Side-chain swaps in a nanobody against an L7Ae-like protein

The target was the 50S ribosomal protein L7Ae-like protein from Bacillota.

Target sequence: MPHRLDKSQKVVGAKQTLKAIEAGEAELVYLAQNADEHVTGPIRRECEANGIDIVEVETMTELGKACSIEVGAAVATVIKPTFS

Starting nanobody, numbered sequentially along the chain: QVQLQESGGGLVQAGGSLRLSCAASGGTSSLIVMAWFRQAPGKAREFAAGIPLVIGLIDYEDSVKGRFTISRDNAKNTMYLQMNSLKPEDTAVYYCAAISRTRRARVRDPDDYNYWGKGTQVTVSS

All structures and binding effects described here were computed, and none was measured.

1. The first mutant carried V54E in CDR2 and S100A, A105S and N114S in CDR3. V54 had packed against target H3, L5, L28 and V78, while A105 lay on target V55 and formed backbone hydrogen bonds with target I54 and E56. S100 and N114 had no lasting contacts. Computed binding went up, and this mutant replaced the starting design as the reference. E54 packed only on target L28, S105 kept the alanine's contacts, and binder R103 gained a salt bridge to target D53. That bridge may have helped, but no single swap could be credited.

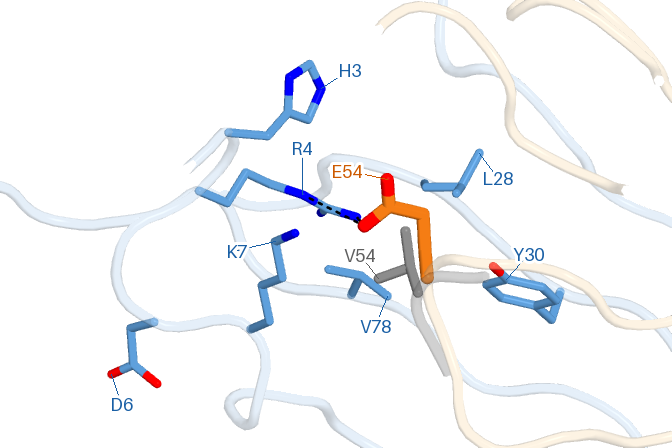
Binder swap V54E, with the old side chain in gray, the new one in orange, and target residues including H3, L28 and V78 in blue. These views use one predicted model apiece and draw its polar contacts as dashes; some don't hold up in repeat predictions, and the text doesn't count them.

2. S29N, I32L and V33L in CDR1 were combined with R103G in CDR3. S29 had no stable partner, and I32 and V33 grazed target V55. R103 touched target G51, paired its charge with target D53 and bonded to the backbone of target I54. The modelled interaction got much weaker. No reliable pose emerged, possibly because glycine removed the arginine's contacts and loosened the loop, although the CDR1 swaps may have contributed.

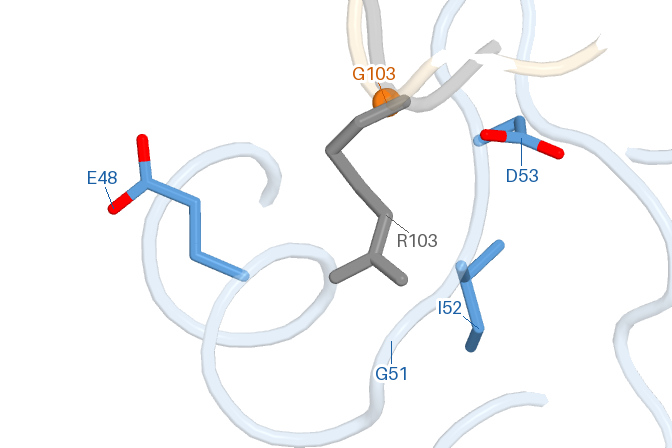
Binder swap R103G beside target E48, G51, I52 and D53.

3. R103N alone replaced the same arginine facing target G51, D53 and I54. It was predicted to impair binding severely. The complex again could not be placed with confidence, suggesting that a short, neutral side chain was a poor substitute for arginine beside the acidic target D53.

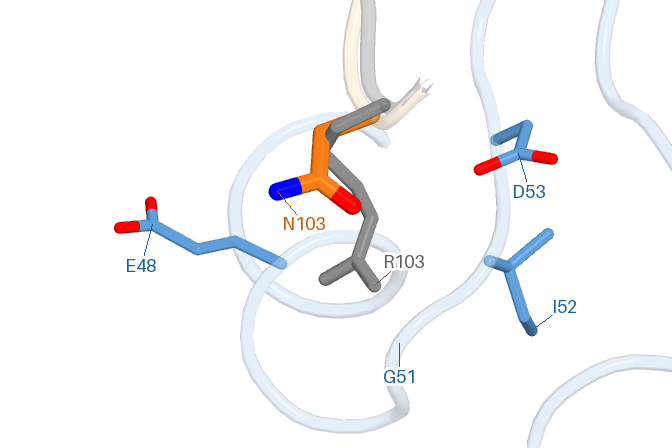
Binder swap R103N with target E48, G51, I52 and D53.

4. This mutant combined V33I, E54D, R103N and R108F. V33 had skimmed target V55, E54 rested on target L28, R103 engaged target G51, D53 and I54, and R108 in CDR3 formed a salt bridge with target E58. Computed binding went down. In a shifted pose, I33 packed on target V55, F108 lay across target Q33 and E56 to E58, D54 made only faint contacts, and N103 kept the backbone bond. The added packing apparently did not repay the lost salt bridges.

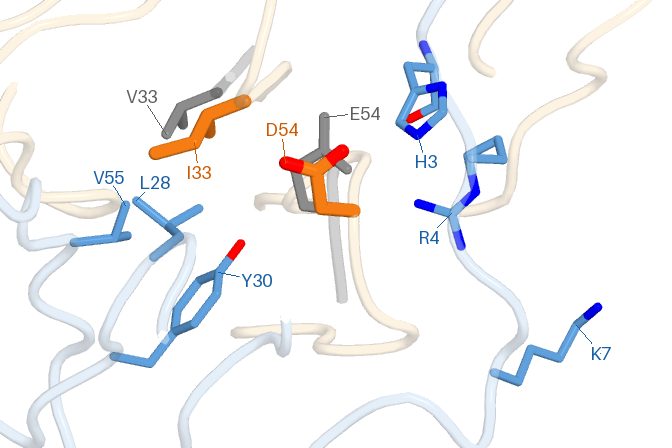
Binder swaps E54D and V33I near target H3, R4, L28, Y30 and V55.

5. P52K changed a CDR2 proline that lightly touched target Y30. The modelled interaction became far weaker, with no dependable pose. Proline may have held the loop in shape, or a long, charged lysine may not have fitted beside the target's aromatic ring.

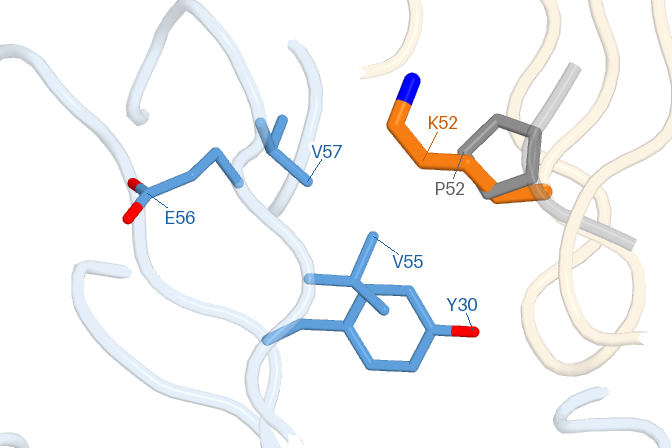
Binder swap P52K near target Y30, V55, E56 and V57.

6. I58L in CDR2 came with R104S and D109N in CDR3. I58 had brushed target E62, and D109 had no steady partner. R104 formed a salt bridge with target E56 but also sat near the positive target R44. The set was predicted to improve binding and became the reference. S104 only grazed target I54 and E56, while L58 and N109 behaved like their predecessors. Relief of charge repulsion was a plausible cause, though R104S was not tested alone.

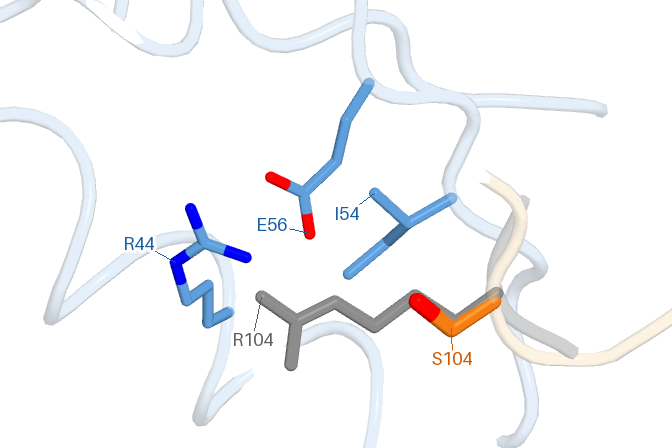
Binder swap R104S with target R44, I54 and E56.

7. L53Y replaced a CDR2 leucine in slight contact with target Y30. Computed binding fell. The tyrosine merely skimmed target L5 and Y30, and target E62 lost its packing with binder L57 while gaining a salt bridge to binder K65. The larger ring may have displaced the loop without finding a surface of its own.

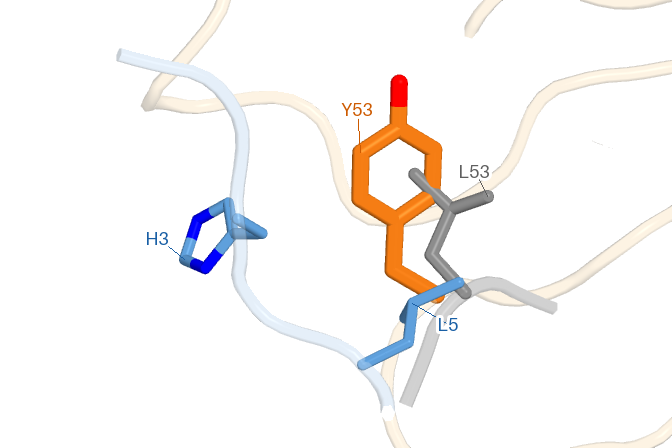
Binder swap L53Y near target H3 and L5.

8. E54Y replaced the CDR2 glutamate, which by then only grazed target S8, Y30 and V78. The modelled interaction got much stronger, and the mutant was carried forward as the reference. Y54 packed against target L5 and D6 in a helix and L28 in a strand. Binder P52 now packed on target V57, and binder L53 and I55 gained backbone hydrogen bonds to target Y30 and K10, respectively. The ring probably filled this largely nonpolar patch and seated the surrounding loop.

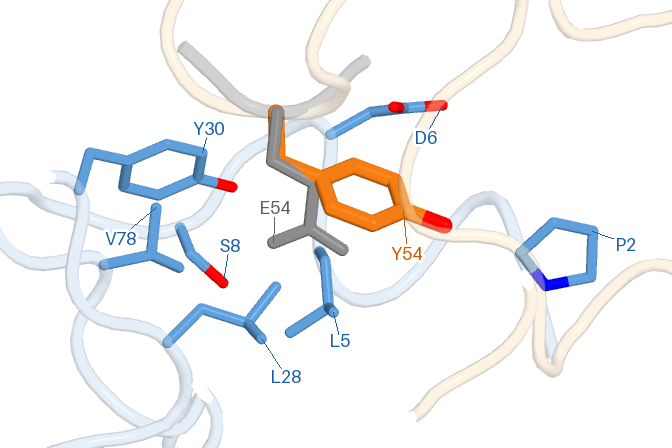
Binder swap E54Y among target L5, D6, L28, Y30 and V78.

9. R106P changed a CDR3 arginine that lay against target Q33 and E56. Computed binding dropped sharply. Proline kept only the E56 contact, and binder R101 lost its hydrogen bond to the backbone of target E27. Sitting between binder S105 and V107, which both paired with a target strand, proline probably suited the extended backbone poorly.

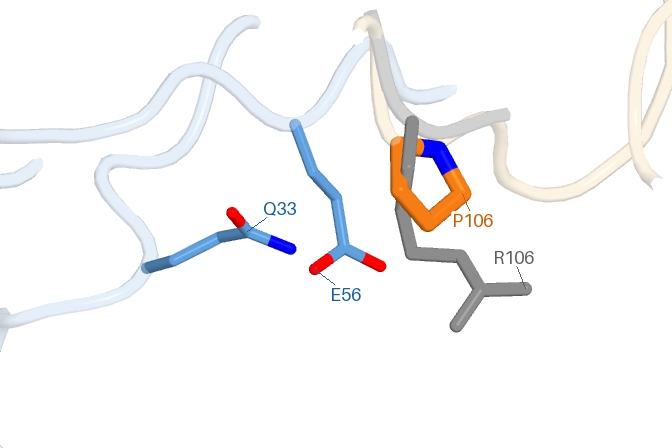
Binder swap R106P beside target Q33 and E56.

10. L53K replaced the leucine whose backbone now bonded to target Y30. The swap was predicted to impair binding greatly. No trustworthy pose remained to explain this, but a charge may have been costly beside the nonpolar CDR2 contacts.

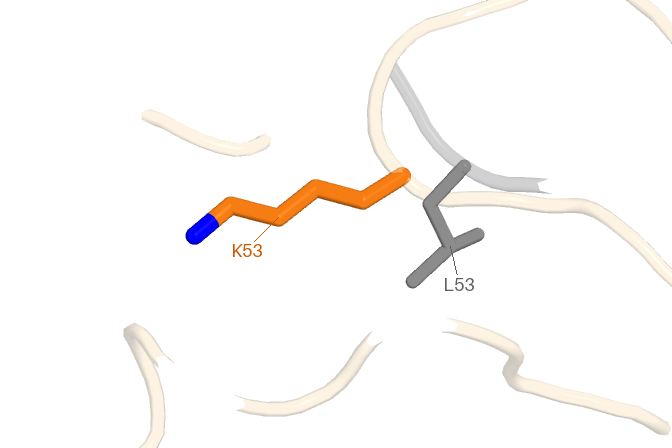
Binder swap L53K, with no target residue near enough to be drawn.

11. Y54E, R103K, S105A and D112S were made together. Y54 had covered target L5, D6 and L28, R103 and S105 paired with the target strand at I54 and E56, and D112 in CDR3 had no lasting contact. The modelled interaction weakened greatly. K103 and A105 preserved the pairing, but E54 made only glancing contacts, and the neighbouring CDR2 contacts that had arrived with tyrosine disappeared. This reversal of mutant 8 made Y54E the likeliest cause.

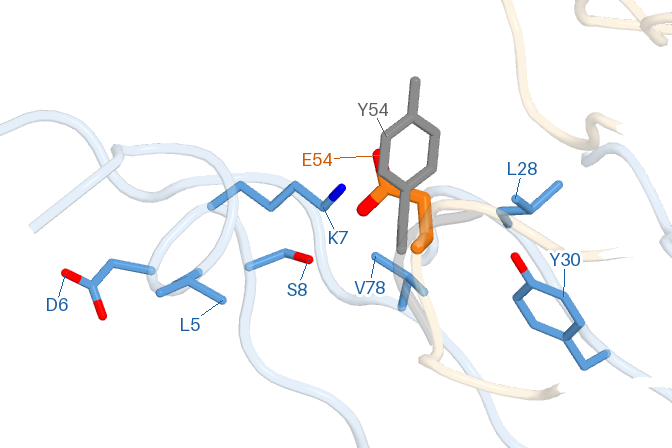
Binder swap Y54E among target L5, D6, S8, L28, Y30 and V78.

12. L58P changed a CDR2 leucine that scarcely reached target E62. Computed binding went down steeply. Proline made the same faint contact, but binder P52 came off target V57, and the CDR2 backbone bonds to target Y30 and K10 were lost. Its constrained backbone likely distorted the loop.

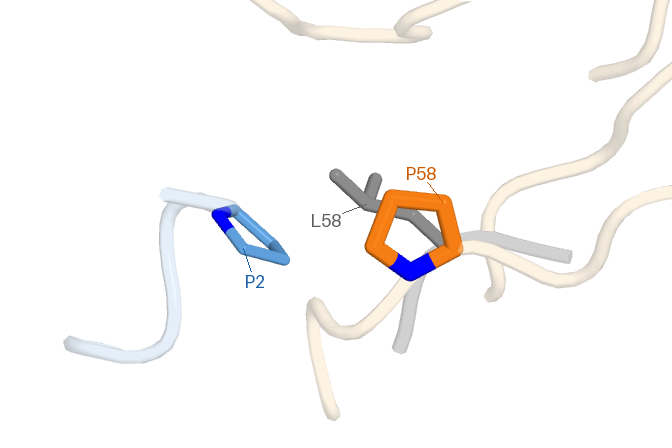
Binder swap L58P with target P2.

13. Y54V was combined with R103K and S105A. The tyrosine had rested on target L5, D6 and L28, while R103 bonded to the backbone of target I54, and S105 to that of target I54 and E56. A large loss of binding was predicted, and no pose was reliable. Valine was probably too small to stand in for the ring, although the CDR3 swaps could have shared the blame.

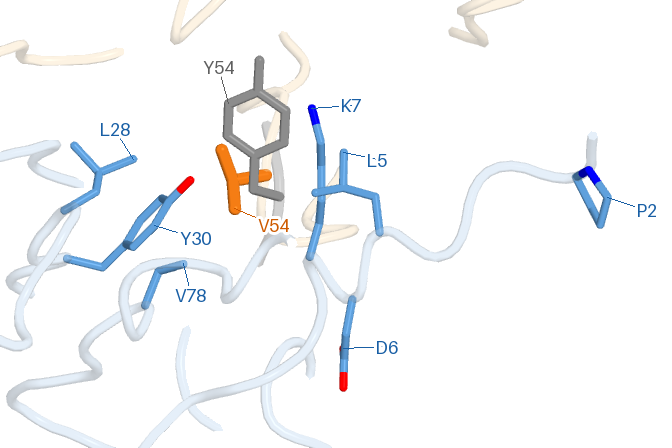
Binder swap Y54V near target L5, D6, L28, Y30 and V78.

14. This mutant carried L53F and D59M in CDR2 and R101W and R108I in CDR3. L53 had bonded to target Y30, and target E58 was grazed by D59 and covered by R108. R101, though near target R4, formed salt bridges with target E27 and D53, bonded to the E27 backbone and touched target L28. The modelled interaction got far weaker. All the new side chains found packing, F53 on target P2, M59 on target V57 and E58, I108 on target E58, and W101 on target E27 and D53. Tryptophan could not pair with those charges, which plausibly explained part of the loss.

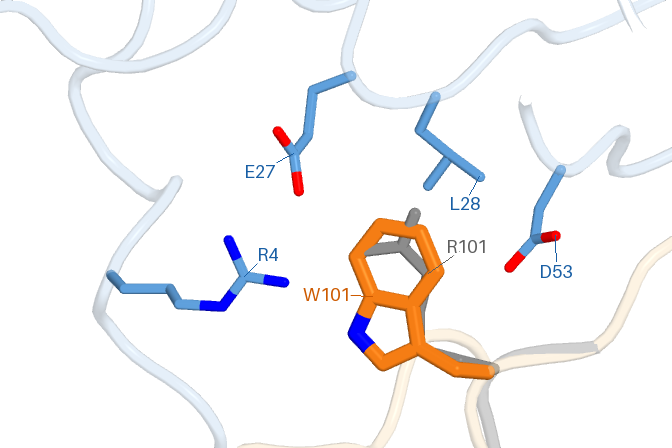
Binder swap R101W beside target R4, E27, L28 and D53.

15. S104V replaced a CDR3 serine in light contact with target I54 and E56. Computed binding was essentially unchanged, so the reference kept serine. Valine packed on both residues, and binder R103 regained a salt bridge to target D53. The contacts did not explain why these gains brought no benefit.

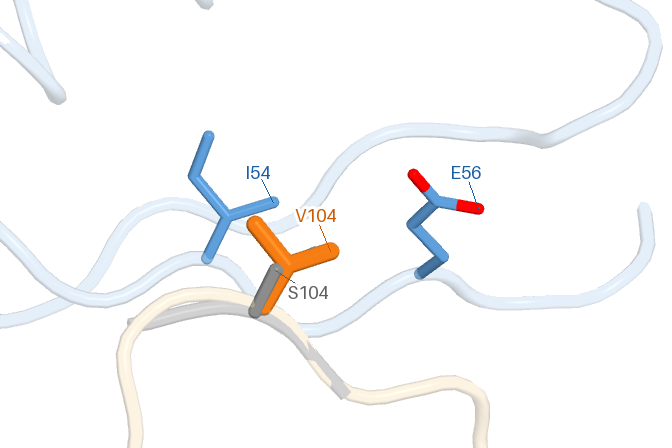
Binder swap S104V with target I54 and E56.

16. S105G removed the side chain from a residue whose backbone paired with target I54 and E56. It was predicted to impair binding. The pairing survived, but binder Y54 lost its packing on target L28, and binder I55 on target A76, while other contacts formed. Glycine's flexibility may have made the paired conformation harder to hold than with serine or alanine.

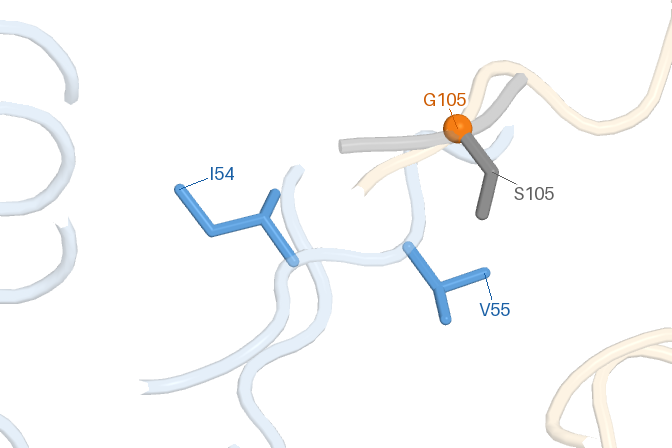
Binder swap S105G beside target I54 and V55.

17. T28P changed a CDR1 threonine with no persistent target contact. The modelled interaction stayed about the same, and the swap was not kept. Proline made no steady contact either, consistent with a position outside the interface.

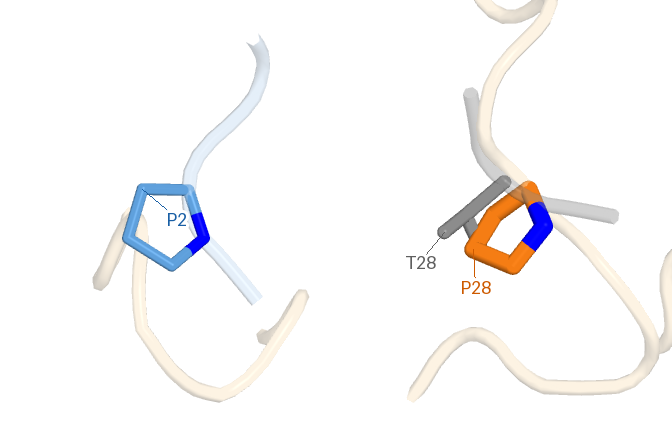
Binder swap T28P with target P2.

18. V33Y enlarged a CDR1 residue that just reached target V55. Computed binding fell a long way. The tyrosine still only grazed that residue, while binder P52, L53 and Y54 lost contacts with target V57, Y30 and L5, respectively. Binder Y54 and I55 now packed on target V78, and binder D59 approached the like-charged target E62. The added bulk seemed to have pushed CDR2 out of position.

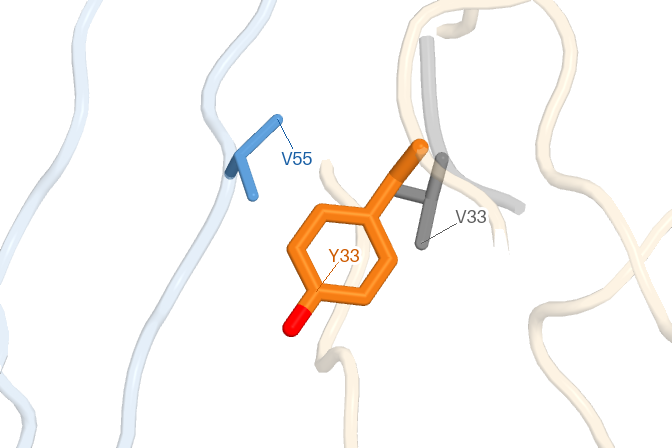
Binder swap V33Y beside target V55.

19. P52T and I55R in CDR2 were joined by S104D in CDR3. P52 had packed on target Y30 and V57, and S104 brushed target I54 and E56. I55 lay against target K10, Y30 and A76, with a backbone bond to K10. The combination was predicted to impair binding heavily and gave no credible pose. Arginine near target K10 and aspartate near target E56 could both have been repelled, and losing proline may have loosened CDR2, but these effects could not be separated.

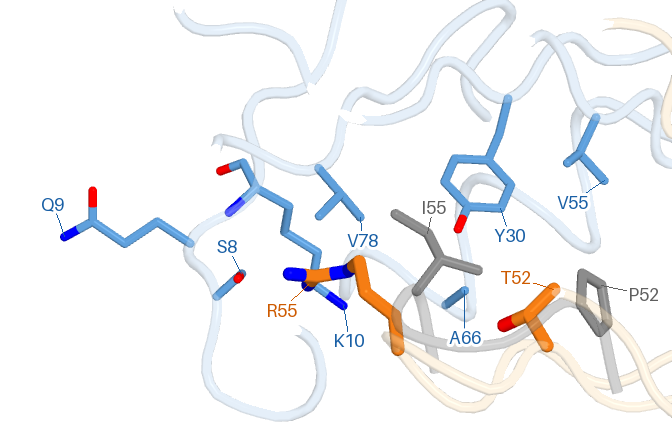
Binder swaps I55R and P52T, laid onto the reference pose, with target K10, Y30, V55, A66 and V78.

The best design was mutant 8, with far stronger predicted binding than the start. It accumulated the swaps of mutants 1, 6 and 8, for a net change of V54Y, I58L, S100A, R104S, A105S, D109N and N114S.

Final sequence: QVQLQESGGGLVQAGGSLRLSCAASGGTSSLIVMAWFRQAPGKAREFAAGIPLYIGLLDYEDSVKGRFTISRDNAKNTMYLQMNSLKPEDTAVYYCAAIARTRSSRVRNPDDYSYWGKGTQVTVSS

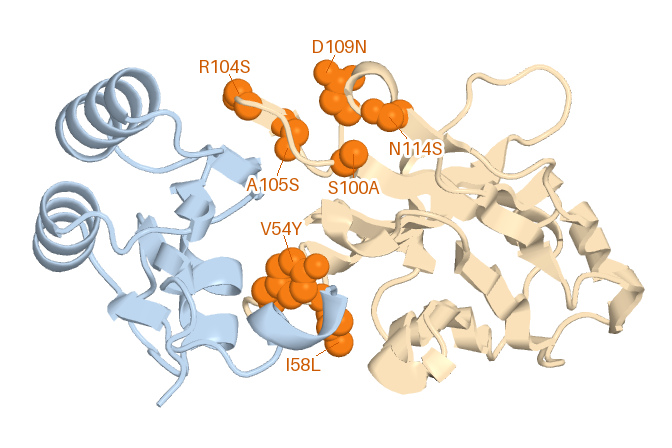
The whole final complex, with the target in pale blue, the binder in pale orange and the side chains that differ from the start as orange spheres.

Against this target, the predictions favored a binder that packed CDR2 onto a largely nonpolar surface and paired CDR3 with a target strand. In CDR2, the clearest preference was for tyrosine at binder position 54, covering target L5, D6 and L28. Around it, the favored loop had P52 on target Y30 and V57, leucine at 53 rather than tyrosine or lysine, I55 against target K10, Y30 and A76, and L57 against the target helix at E62, L63 and A66.

In CDR3, the predictions favored backbone hydrogen bonds from binder positions 103, 105 and 107 to target I54 and E56, with serine preferred over glycine at 105. They also favored arginine at binder 101, facing target E27 and D53, and at 103 and 106, although 101 was only changed alongside other positions. Neutral serine and valine served about equally at binder 104. The changes to avoid in the binder were proline at 58 or 106, lysine at 52 or 53, and a bulky ring at 33. Mutants that traded salt bridges for extra nonpolar packing also lost computed binding.